# Fitting a nanobody to a DUF551 domain-containing protein

A surface that mixes aromatic and aliphatic side chains with acidic and polar groups poses a problem of balance: a binder must shield the greasy parts from water without leaving buried polar atoms unpartnered. The site here, on a DUF551 domain-containing protein from Pseudomonadota, was such a mixture, built mostly from loops with some strand and helix.

Target sequence: MSHLKDKLPKNWVLIQEEKESIFSNELKRELILGHVLFDKKAVAIARKEGEDDILFFFENQEDQYAEVHLTWNHETNPIWPSTLLFRSFNDWKKTIEDDDSE

Starting nanobody sequence: EVQLVESGGRLVRTGGSLRLSCAASGYTFYRYEMGWFRQAPGKEREVVAAISPSGLETWYADSVKGRFTISRDNAKNTVYLQMNSLKPEDTAVYYCARADHSRNSPDLGERFAYWGQGTQVTVSS

Co-folded model of the target and the binder:
Amino acid sequence: MSHLKDKLPKNWVLIQEEKESIFSNELKRELILGHVLFDKKAVAIARKEGEDDILFFFENQEDQYAEVHLTWNHETNPIWPSTLLFRSFNDWKKTIEDDDSE
Amino acid sequence: EVQLVESGGRLVRTGGSLRLSCAASGYTFYRYEMGWFRQAPGKEREVVAAISPSGLETWYADSVKGRFTISRDNAKNTVYLQMNSLKPEDTAVYYCARADHSRNSPDLGERFAYWGQGTQVTVSS
Repeated sequence: MSHLKDKLPKNWVLIQEEKESIFSNELKRELILGHVLFDKKAVAIARKEGEDDILFFFENQEDQYAEVHLTWNHETNPIWPSTLLFRSFNDWKKTIEDDDSE
Repeated sequence: EVQLVESGGRLVRTGGSLRLSCAASGYTFYRYEMGWFRQAPGKEREVVAAISPSGLETWYADSVKGRFTISRDNAKNTVYLQMNSLKPEDTAVYYCARADHSRNSPDLGERFAYWGQGTQVTVSS
């Protein structure tokens, strides 16, 4: 945990422990039956600075990380919120770095 | 710039099948929801199908549910619409569309902001 800050890609910052539940509770509020993350226990890890893109961690599943674009709406369609799944932190980080080099 | 190019529209008989393709470029394809819209003569453009970035979640309008299947191939930057059991009422110009993440409307169709030029599908009786 303590060194994750140094591993984050550009423009991403750690979510402080006291603010974690704001994002994990919001994710739960936005999810409906049919969404890939529905009824999964998420921990918010990092946020893209100035945006609503959040990296979540999930214990005990093959895809342990999800990048989610929170909408701050009570969603009624399981396509939203927009979600990308990753097997590991490094897989997510590489995707961000590849996107930034475009 | 975002570019979406639809193909595969043609004349087909009632009961027939057709697959539409949409080639996407100019953005990070796998990060965005995609949709298919259609516009019949004299009608407003309507969303008929949508698909999540991973392809795991889909949505269909009631008028096409069970007959149309949306899919995507993120390695090819392509979205597909498989249309089966076609009816004359399906006659329209079909558009591929990309979501705009700054749009949070409860109306699914209003979540999309970028469209291709469209491909004509005509279903004869």

All structures and binding outcomes below were predicted by computation, and none was measured in a laboratory. Each variant was made from, and compared with, the best design so far, called the incumbent. Numbering runs sequentially along each chain rather than following an antibody scheme. All mutations were in the binder, whose recognition loops are CDR1, CDR2 and CDR3.

## 1. S52D

The binder's Ser52, in CDR2, only grazed target Ile79. Replacing it with aspartate was predicted to weaken binding, so the starting design stayed. Asp52 packed against Ile79, but binder Glu33 lost its contact with that residue, and binder His101 lost a backbone hydrogen bond to target His69. A carboxylate pressed against a hydrocarbon probably gave up water for little return.

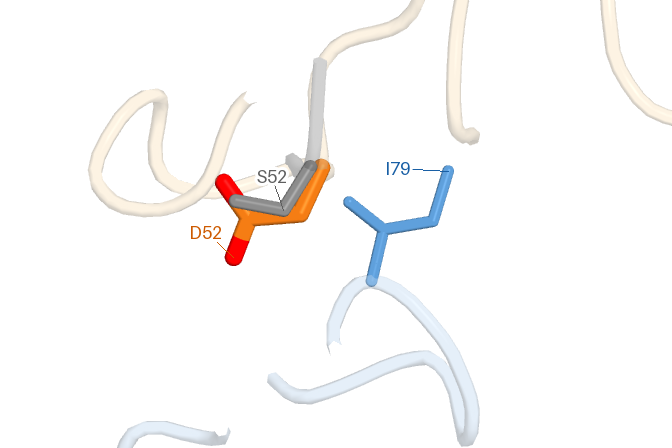
S52D beside target Ile79, with the old side chain gray, the new one orange and target residues blue, as in all close-ups. These views use one predicted model apiece and draw its polar contacts as dashes; some don't hold up in repeat predictions, and the text doesn't count them.

## 2. L108H

In CDR3, Leu108 lay against target Trp80. The histidine variant was superior by the score and became the incumbent. His108 kept the Trp80 contact and added target Asn77, suggesting that a polar ring suited this boundary between an aromatic side chain and an amide. Elsewhere, binder Arg31 gained a hydrogen bond to target Thr95, while binder Tyr30 lost one to target Asp99.

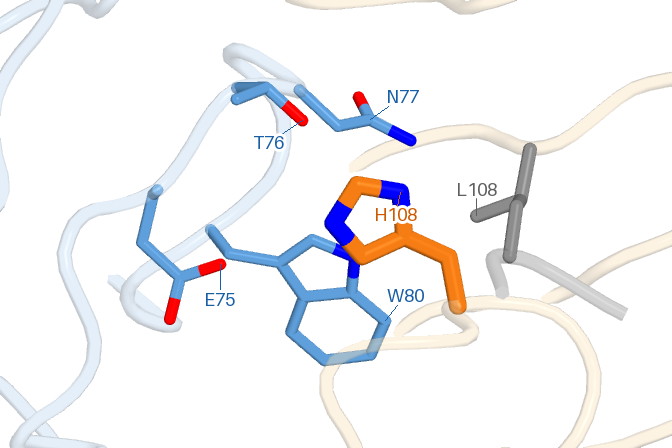
L108H with target Glu75, Thr76, Asn77 and Trp80.

## 3. E57D

Glu57 of CDR2 hydrogen-bonded to the backbone of target Val36 and rested against target Val36, Pro78 and Ile79. Shortened to aspartate, it gave a variant that was inferior by the score. Asp57 kept these interactions and added target His35, so the local contacts did not explain the decline, although binder His101 lost its backbone hydrogen bond to target His69.

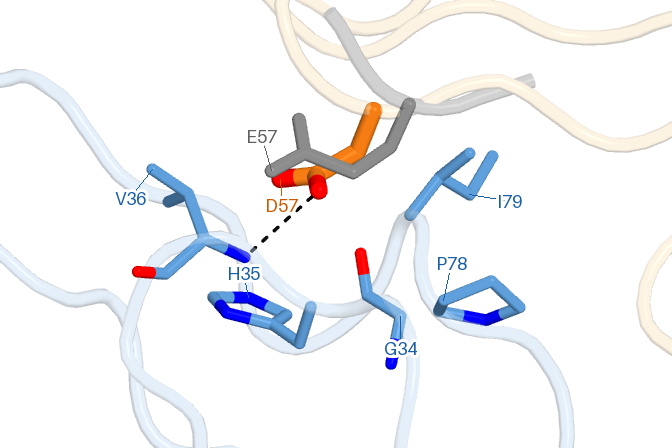
E57D among target His35, Val36, Pro78 and Ile79.

## 4. H101F

His101, in CDR3, met target His69 through both packing and a backbone hydrogen bond. Phenylalanine here was predicted to strengthen binding and was carried forward with L108H. Phe101 packed against target His69 and Ser82, while binder Asn104 rearranged its interactions with target Thr71 and Asn73. The nonpolar ring was probably cheaper to bury than histidine, whose nitrogens need hydrogen-bond partners.

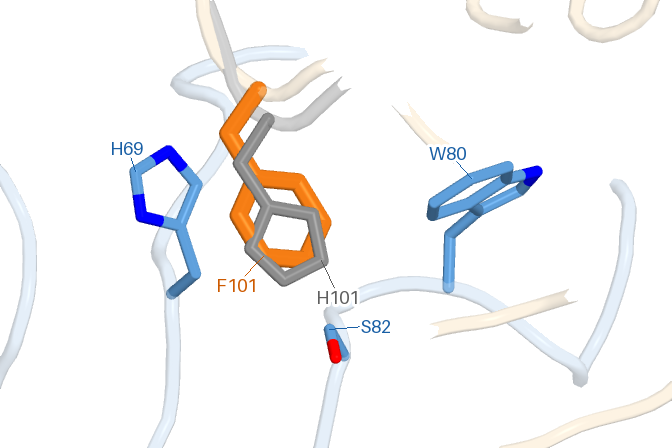
H101F with target His69, Trp80 and Ser82.

## 5. S52F

In this incumbent, binder Ser52 sat against target Ile79. Mutation to phenylalanine was far inferior by the score, and no reliable binding arrangement emerged. Since aspartate had also fared worse than serine, the position probably lacked room for a larger side chain, even a hydrophobic one.

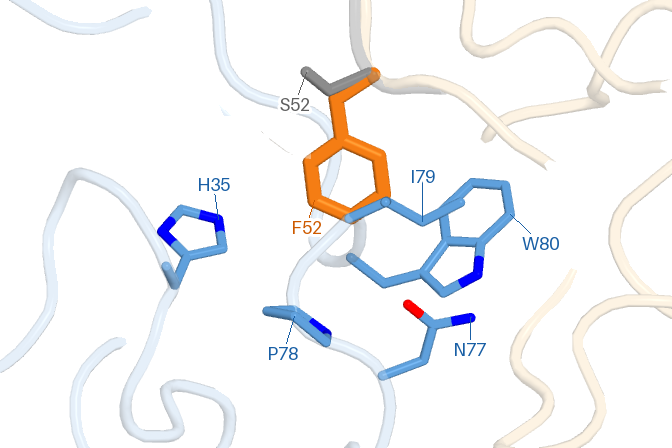
S52F laid onto the incumbent's pose, with target His35, Asn77, Pro78, Ile79 and Trp80.

## 6. S54T

Ser54 of CDR2 had no consistent contact with the target. Threonine, which adds a methyl group, left predicted binding essentially unchanged and was not adopted. Thr54 merely brushed target Thr83, apparently too peripheral a contact to matter.

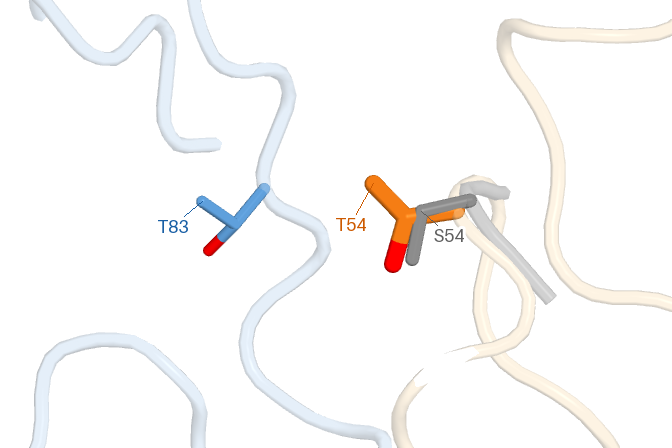
S54T near target Thr83.

## 7. A50W

The small Ala50 of CDR2 made only glancing contact with target Ile79. Exchanging it for tryptophan was predicted to weaken binding greatly. The variant could not be placed on the target with confidence. A bulky indole in the space of a methyl group may have crowded the interface or displaced the binder's own loops.

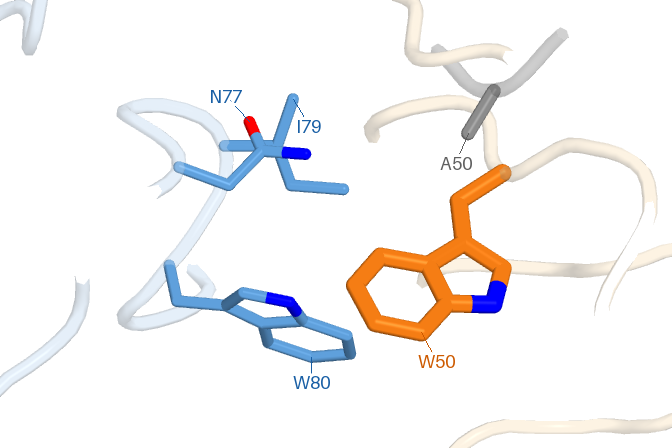
A50W with target Asn77, Ile79 and Trp80.

## 8. I51F

The next binder residue, Ile51, scarcely reached target Ile79. With phenylalanine in its place, the design was markedly inferior by the score. Phe51 touched Ile79 just as lightly, and mixed gains and losses elsewhere offered no clear explanation. This position usually faces into a nanobody's core, so the ring may have disturbed the support beneath CDR2.

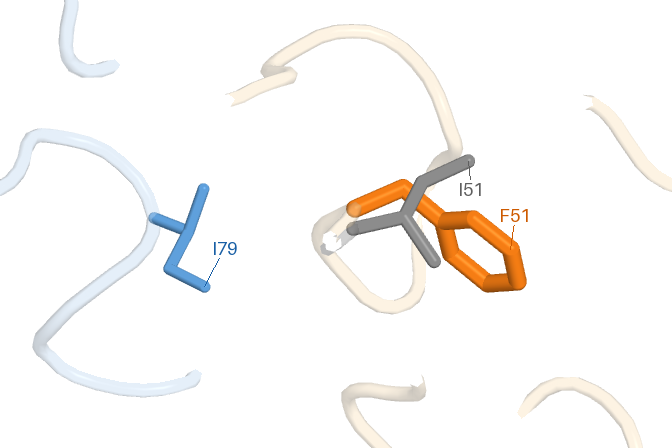
I51F near target Ile79.

## 9. F112M

Phe112 of CDR3 packed against target Trp80. Substituting methionine was predicted to weaken binding sharply, and the modelled complex was too uncertain to yield contacts. Methionine is hydrophobic too, but its flexible chain probably could not replace a flat, rigid ring beside the indole.

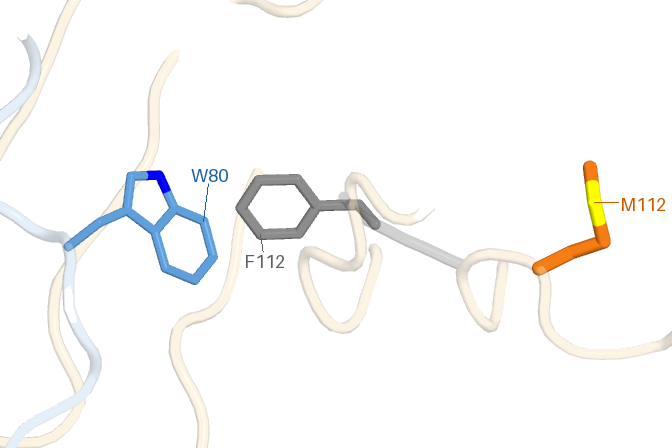
F112M laid onto the incumbent's pose, with target Trp80.

## 10. E33P

In CDR1, Glu33 contacted target Ile79, Trp80 and Ser82, and hydrogen-bonded to the serine. Proline was superior by the score, and E33P joined L108H and H101F in the incumbent.

Pro33 still packed against Trp80 and Ser82, but the hydrogen bond and the Ile79 contact were gone, as were some contacts elsewhere, including that of binder Ala99 with target Trp80. Burying the glutamate's charge may have cost more than its hydrogen bond repaid. Proline offered a compact nonpolar surface and may also have steadied the backbone.

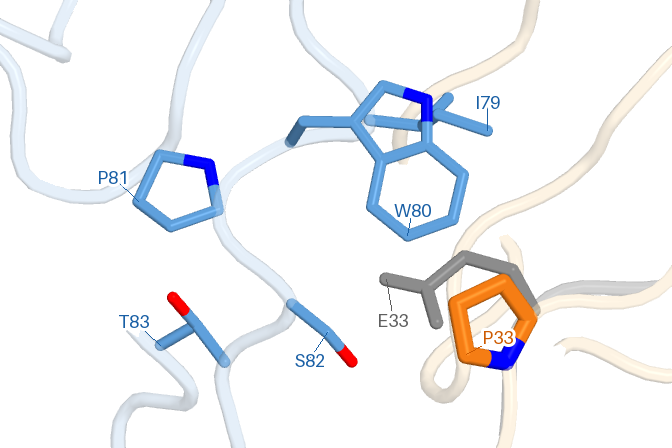
E33P with target Ile79, Trp80, Pro81, Ser82 and Thr83.

## 11. F101A

Binder Phe101 now lay against target His69 and Ser82, with a backbone hydrogen bond to the histidine. Trimming it to alanine was predicted to weaken binding. Ala101 kept the hydrogen bond but lost both packing contacts, suggesting that the side chain had made a contribution of its own.

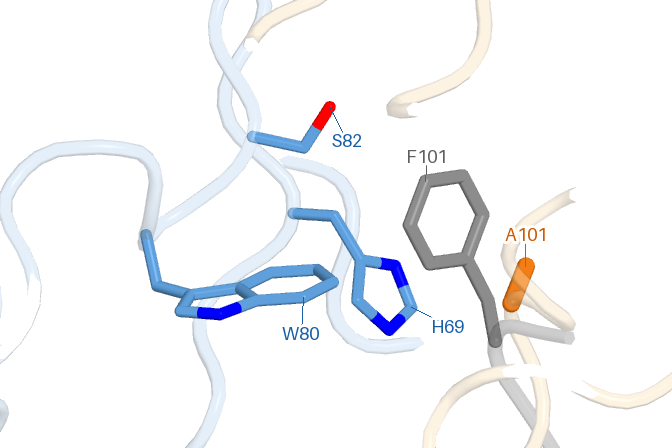
F101A beside target His69, Trp80 and Ser82.

## 12. F101L

The same binder phenylalanine, resting on target His69 and Ser82, was next changed to leucine. The variant was about level by the score, and Phe101 stayed. Leu101 retained the backbone hydrogen bond and the packing with His69, though not with Ser82. Taken with histidine and alanine, this implied that hydrophobic bulk mattered more here than aromaticity.

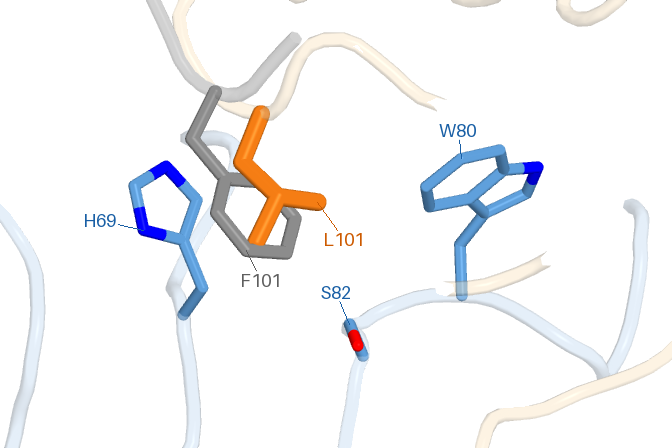
F101L with target His69, Trp80 and Ser82.

## 13. T58S

Thr58 of CDR2 skimmed target Pro78 and Ile79. Serine made no appreciable difference to predicted binding, and the incumbent was retained. Ser58 made the same faint contacts, so the threonine's methyl group seemed dispensable.

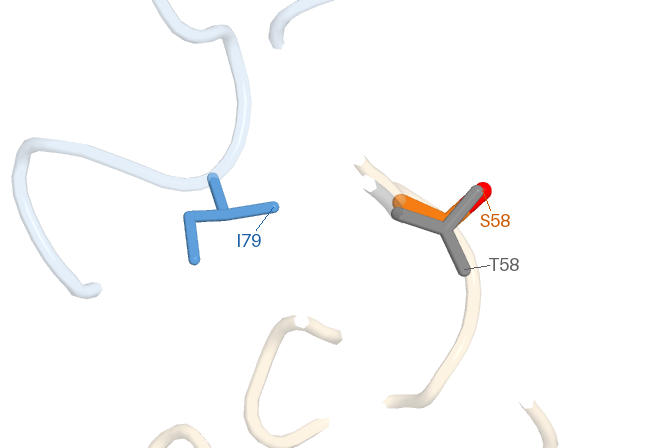
T58S near target Ile79.

## 14. F112H

Histidine replaced binder Phe112, which had been lying against target Trp80. The variant was far inferior by the score. His112 hardly reached the tryptophan, and hydrogen bonds from binder Thr28 to target Asp99 and from binder Asn104 to the target's Thr71 backbone disappeared. Together with the methionine result, this suggested a need for a side chain both aromatic and nonpolar.

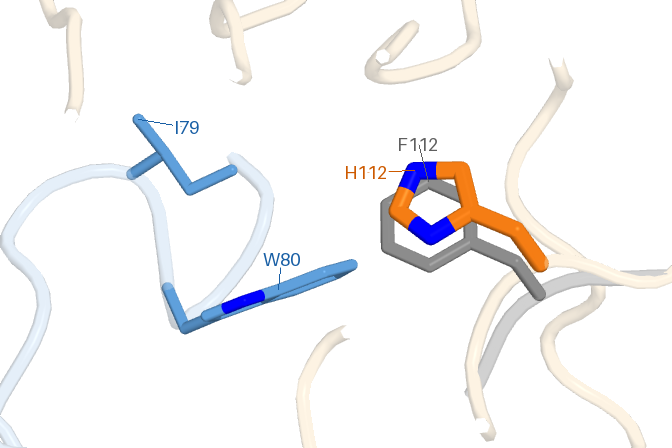
F112H with target Ile79 and Trp80.

## 15. H108I

In the incumbent, binder His108 packed against target Trp80 and hydrogen-bonded to both it and target Asn77. Isoleucine was predicted to weaken binding. Ile108 preserved the packing but made neither hydrogen bond, while binder Tyr30 gained packing contacts and replaced binder Thr28 as a partner of target Asp99. With leucine and isoleucine both trailing histidine, the polar ring was the likely advantage.

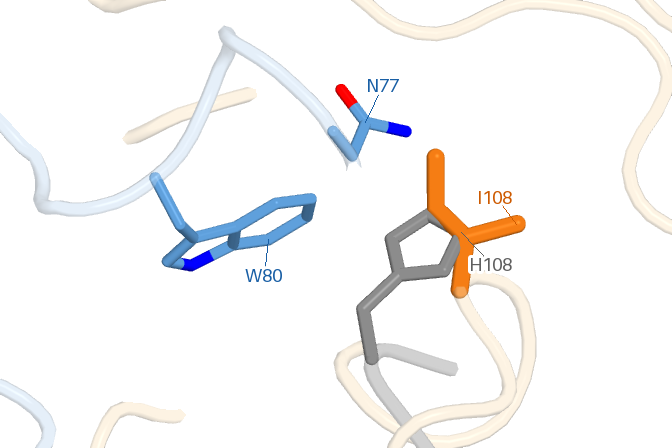
H108I beside target Asn77 and Trp80.

## 16. R31Q

Arg31 of CDR1 formed salt bridges with target Glu67 and Asp99 and leaned on target Leu84. The glutamine variant was inferior by the score, by a wide margin, and gave no trustworthy model of the complex. Glutamine can donate hydrogen bonds, but it is shorter and uncharged, so loss of the salt bridges was the probable cause.

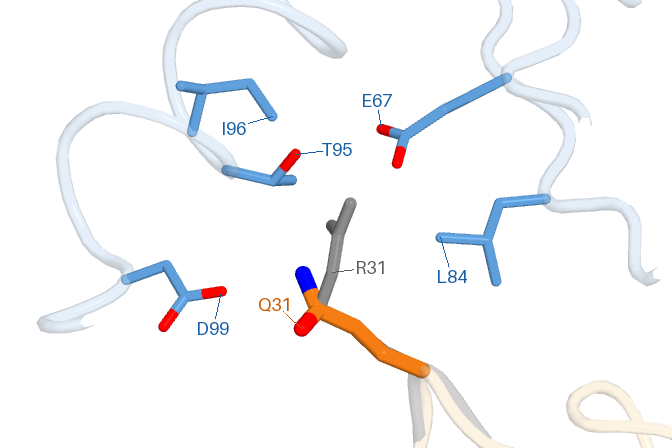
R31Q laid onto the incumbent's pose, with target Glu67, Leu84, Thr95, Ile96 and Asp99.

## 17. P53R

Pro53, in CDR2, packed against target Leu84. Arginine at this position was predicted to weaken binding substantially. Arg53 nevertheless touched target Ser82, Thr83 and Leu84 and hydrogen-bonded to the serine, while binder His108 lost its hydrogen bond to target Trp80. These contacts alone did not account for so large a drop. Partial burial of a charge, or loss of proline's restraint on the loop, may have contributed.

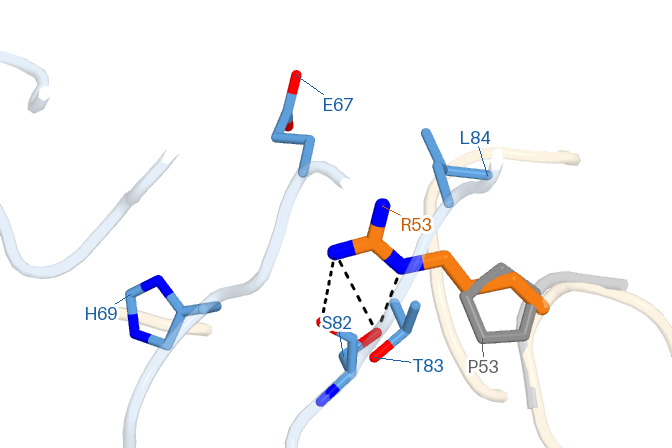
P53R among target Glu67, His69, Ser82, Thr83 and Leu84.

## 18. R31N

Binder Arg31, the partner of target Glu67, Asp99 and Leu84, was changed to asparagine. This mutation was predicted to weaken binding severely and left the binder's placement uncertain. Both neutral amides had now behaved alike, supporting the inference that the acidic pair called for a long, positively charged side chain.

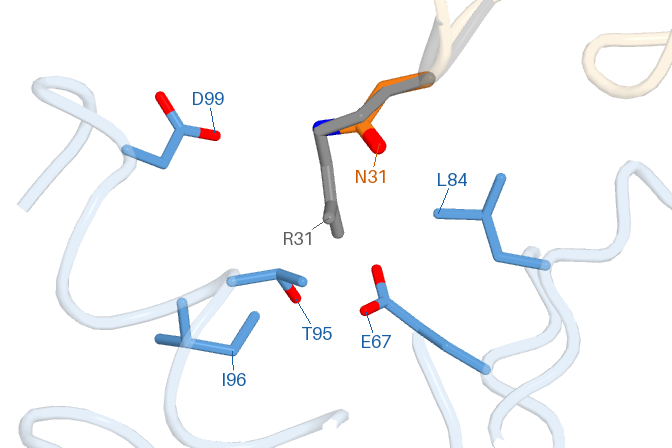
R31N laid onto the incumbent's pose, with target Glu67, Leu84, Thr95, Ile96 and Asp99.

## 19. P33Q

Binder Pro33 sat against target Trp80 and Ser82. Glutamine in its place was greatly inferior by the score. Gln33 kept both contacts, packed against target Ile79 and hydrogen-bonded to its backbone, but binder Thr28 and His108 lost their hydrogen bonds to target Asp99 and Trp80, respectively. Because glutamine is neutral, proline's advantage over glutamate probably went beyond removing a charge and involved its compact, rigid, nonpolar ring.

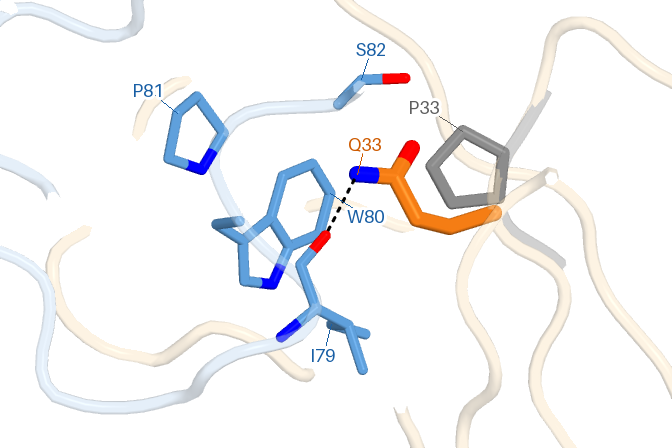
P33Q with target Ile79, Trp80, Pro81 and Ser82.

## What this target wants from a binder

The best design overall was E33P/H101F/L108H. It was far superior to the starting nanobody by the score, and its interface was predicted with confidence.

Final sequence: EVQLVESGGRLVRTGGSLRLSCAASGYTFYRYPMGWFRQAPGKEREVVAAISPSGLETWYADSVKGRFTISRDNAKNTVYLQMNSLKPEDTAVYYCARADFSRNSPDHGERFAYWGQGTQVTVSS

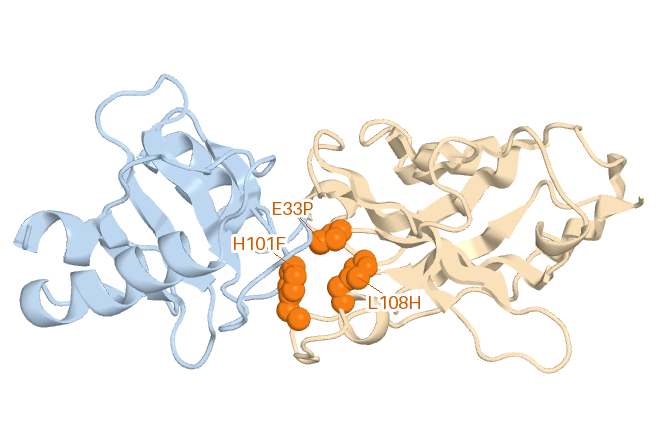
The whole final complex, with the target pale blue, the binder pale orange and the side chains of E33P/H101F/L108H as orange spheres.

The predictions favored a binder that surrounded target Trp80 with chemically distinct partners: a compact proline at position 33, a nonpolar aromatic ring at 112, and a histidine at 108 that could both pack and form hydrogen bonds. At binder position 101 they favored hydrophobic bulk against target His69, with phenylalanine and leucine about equal. At position 31 they strongly preferred arginine, bridging target Glu67 and Asp99, to neutral amides.

In CDR2, the preferred residues were a small serine at 52 against target Ile79, proline at 53 against target Leu84, and glutamate at 57 reaching the target's Val36 backbone. Binder positions 54 and 58 tolerated exchanges between serine and threonine. Binder Thr28, Trp59, Asn104 and Arg111 also lined the modelled interface, the last forming a salt bridge with target Glu75, but their importance was never tested by mutation.

The predictions argued against adding bulk at binder positions 50 to 52, placing long polar side chains at 33 or 53, and giving up the charge at 31 or the phenyl ring at 112. Extra contacts alone were a poor guide: what the predictions favored was a side chain whose size, rigidity and polarity matched its own patch of the target.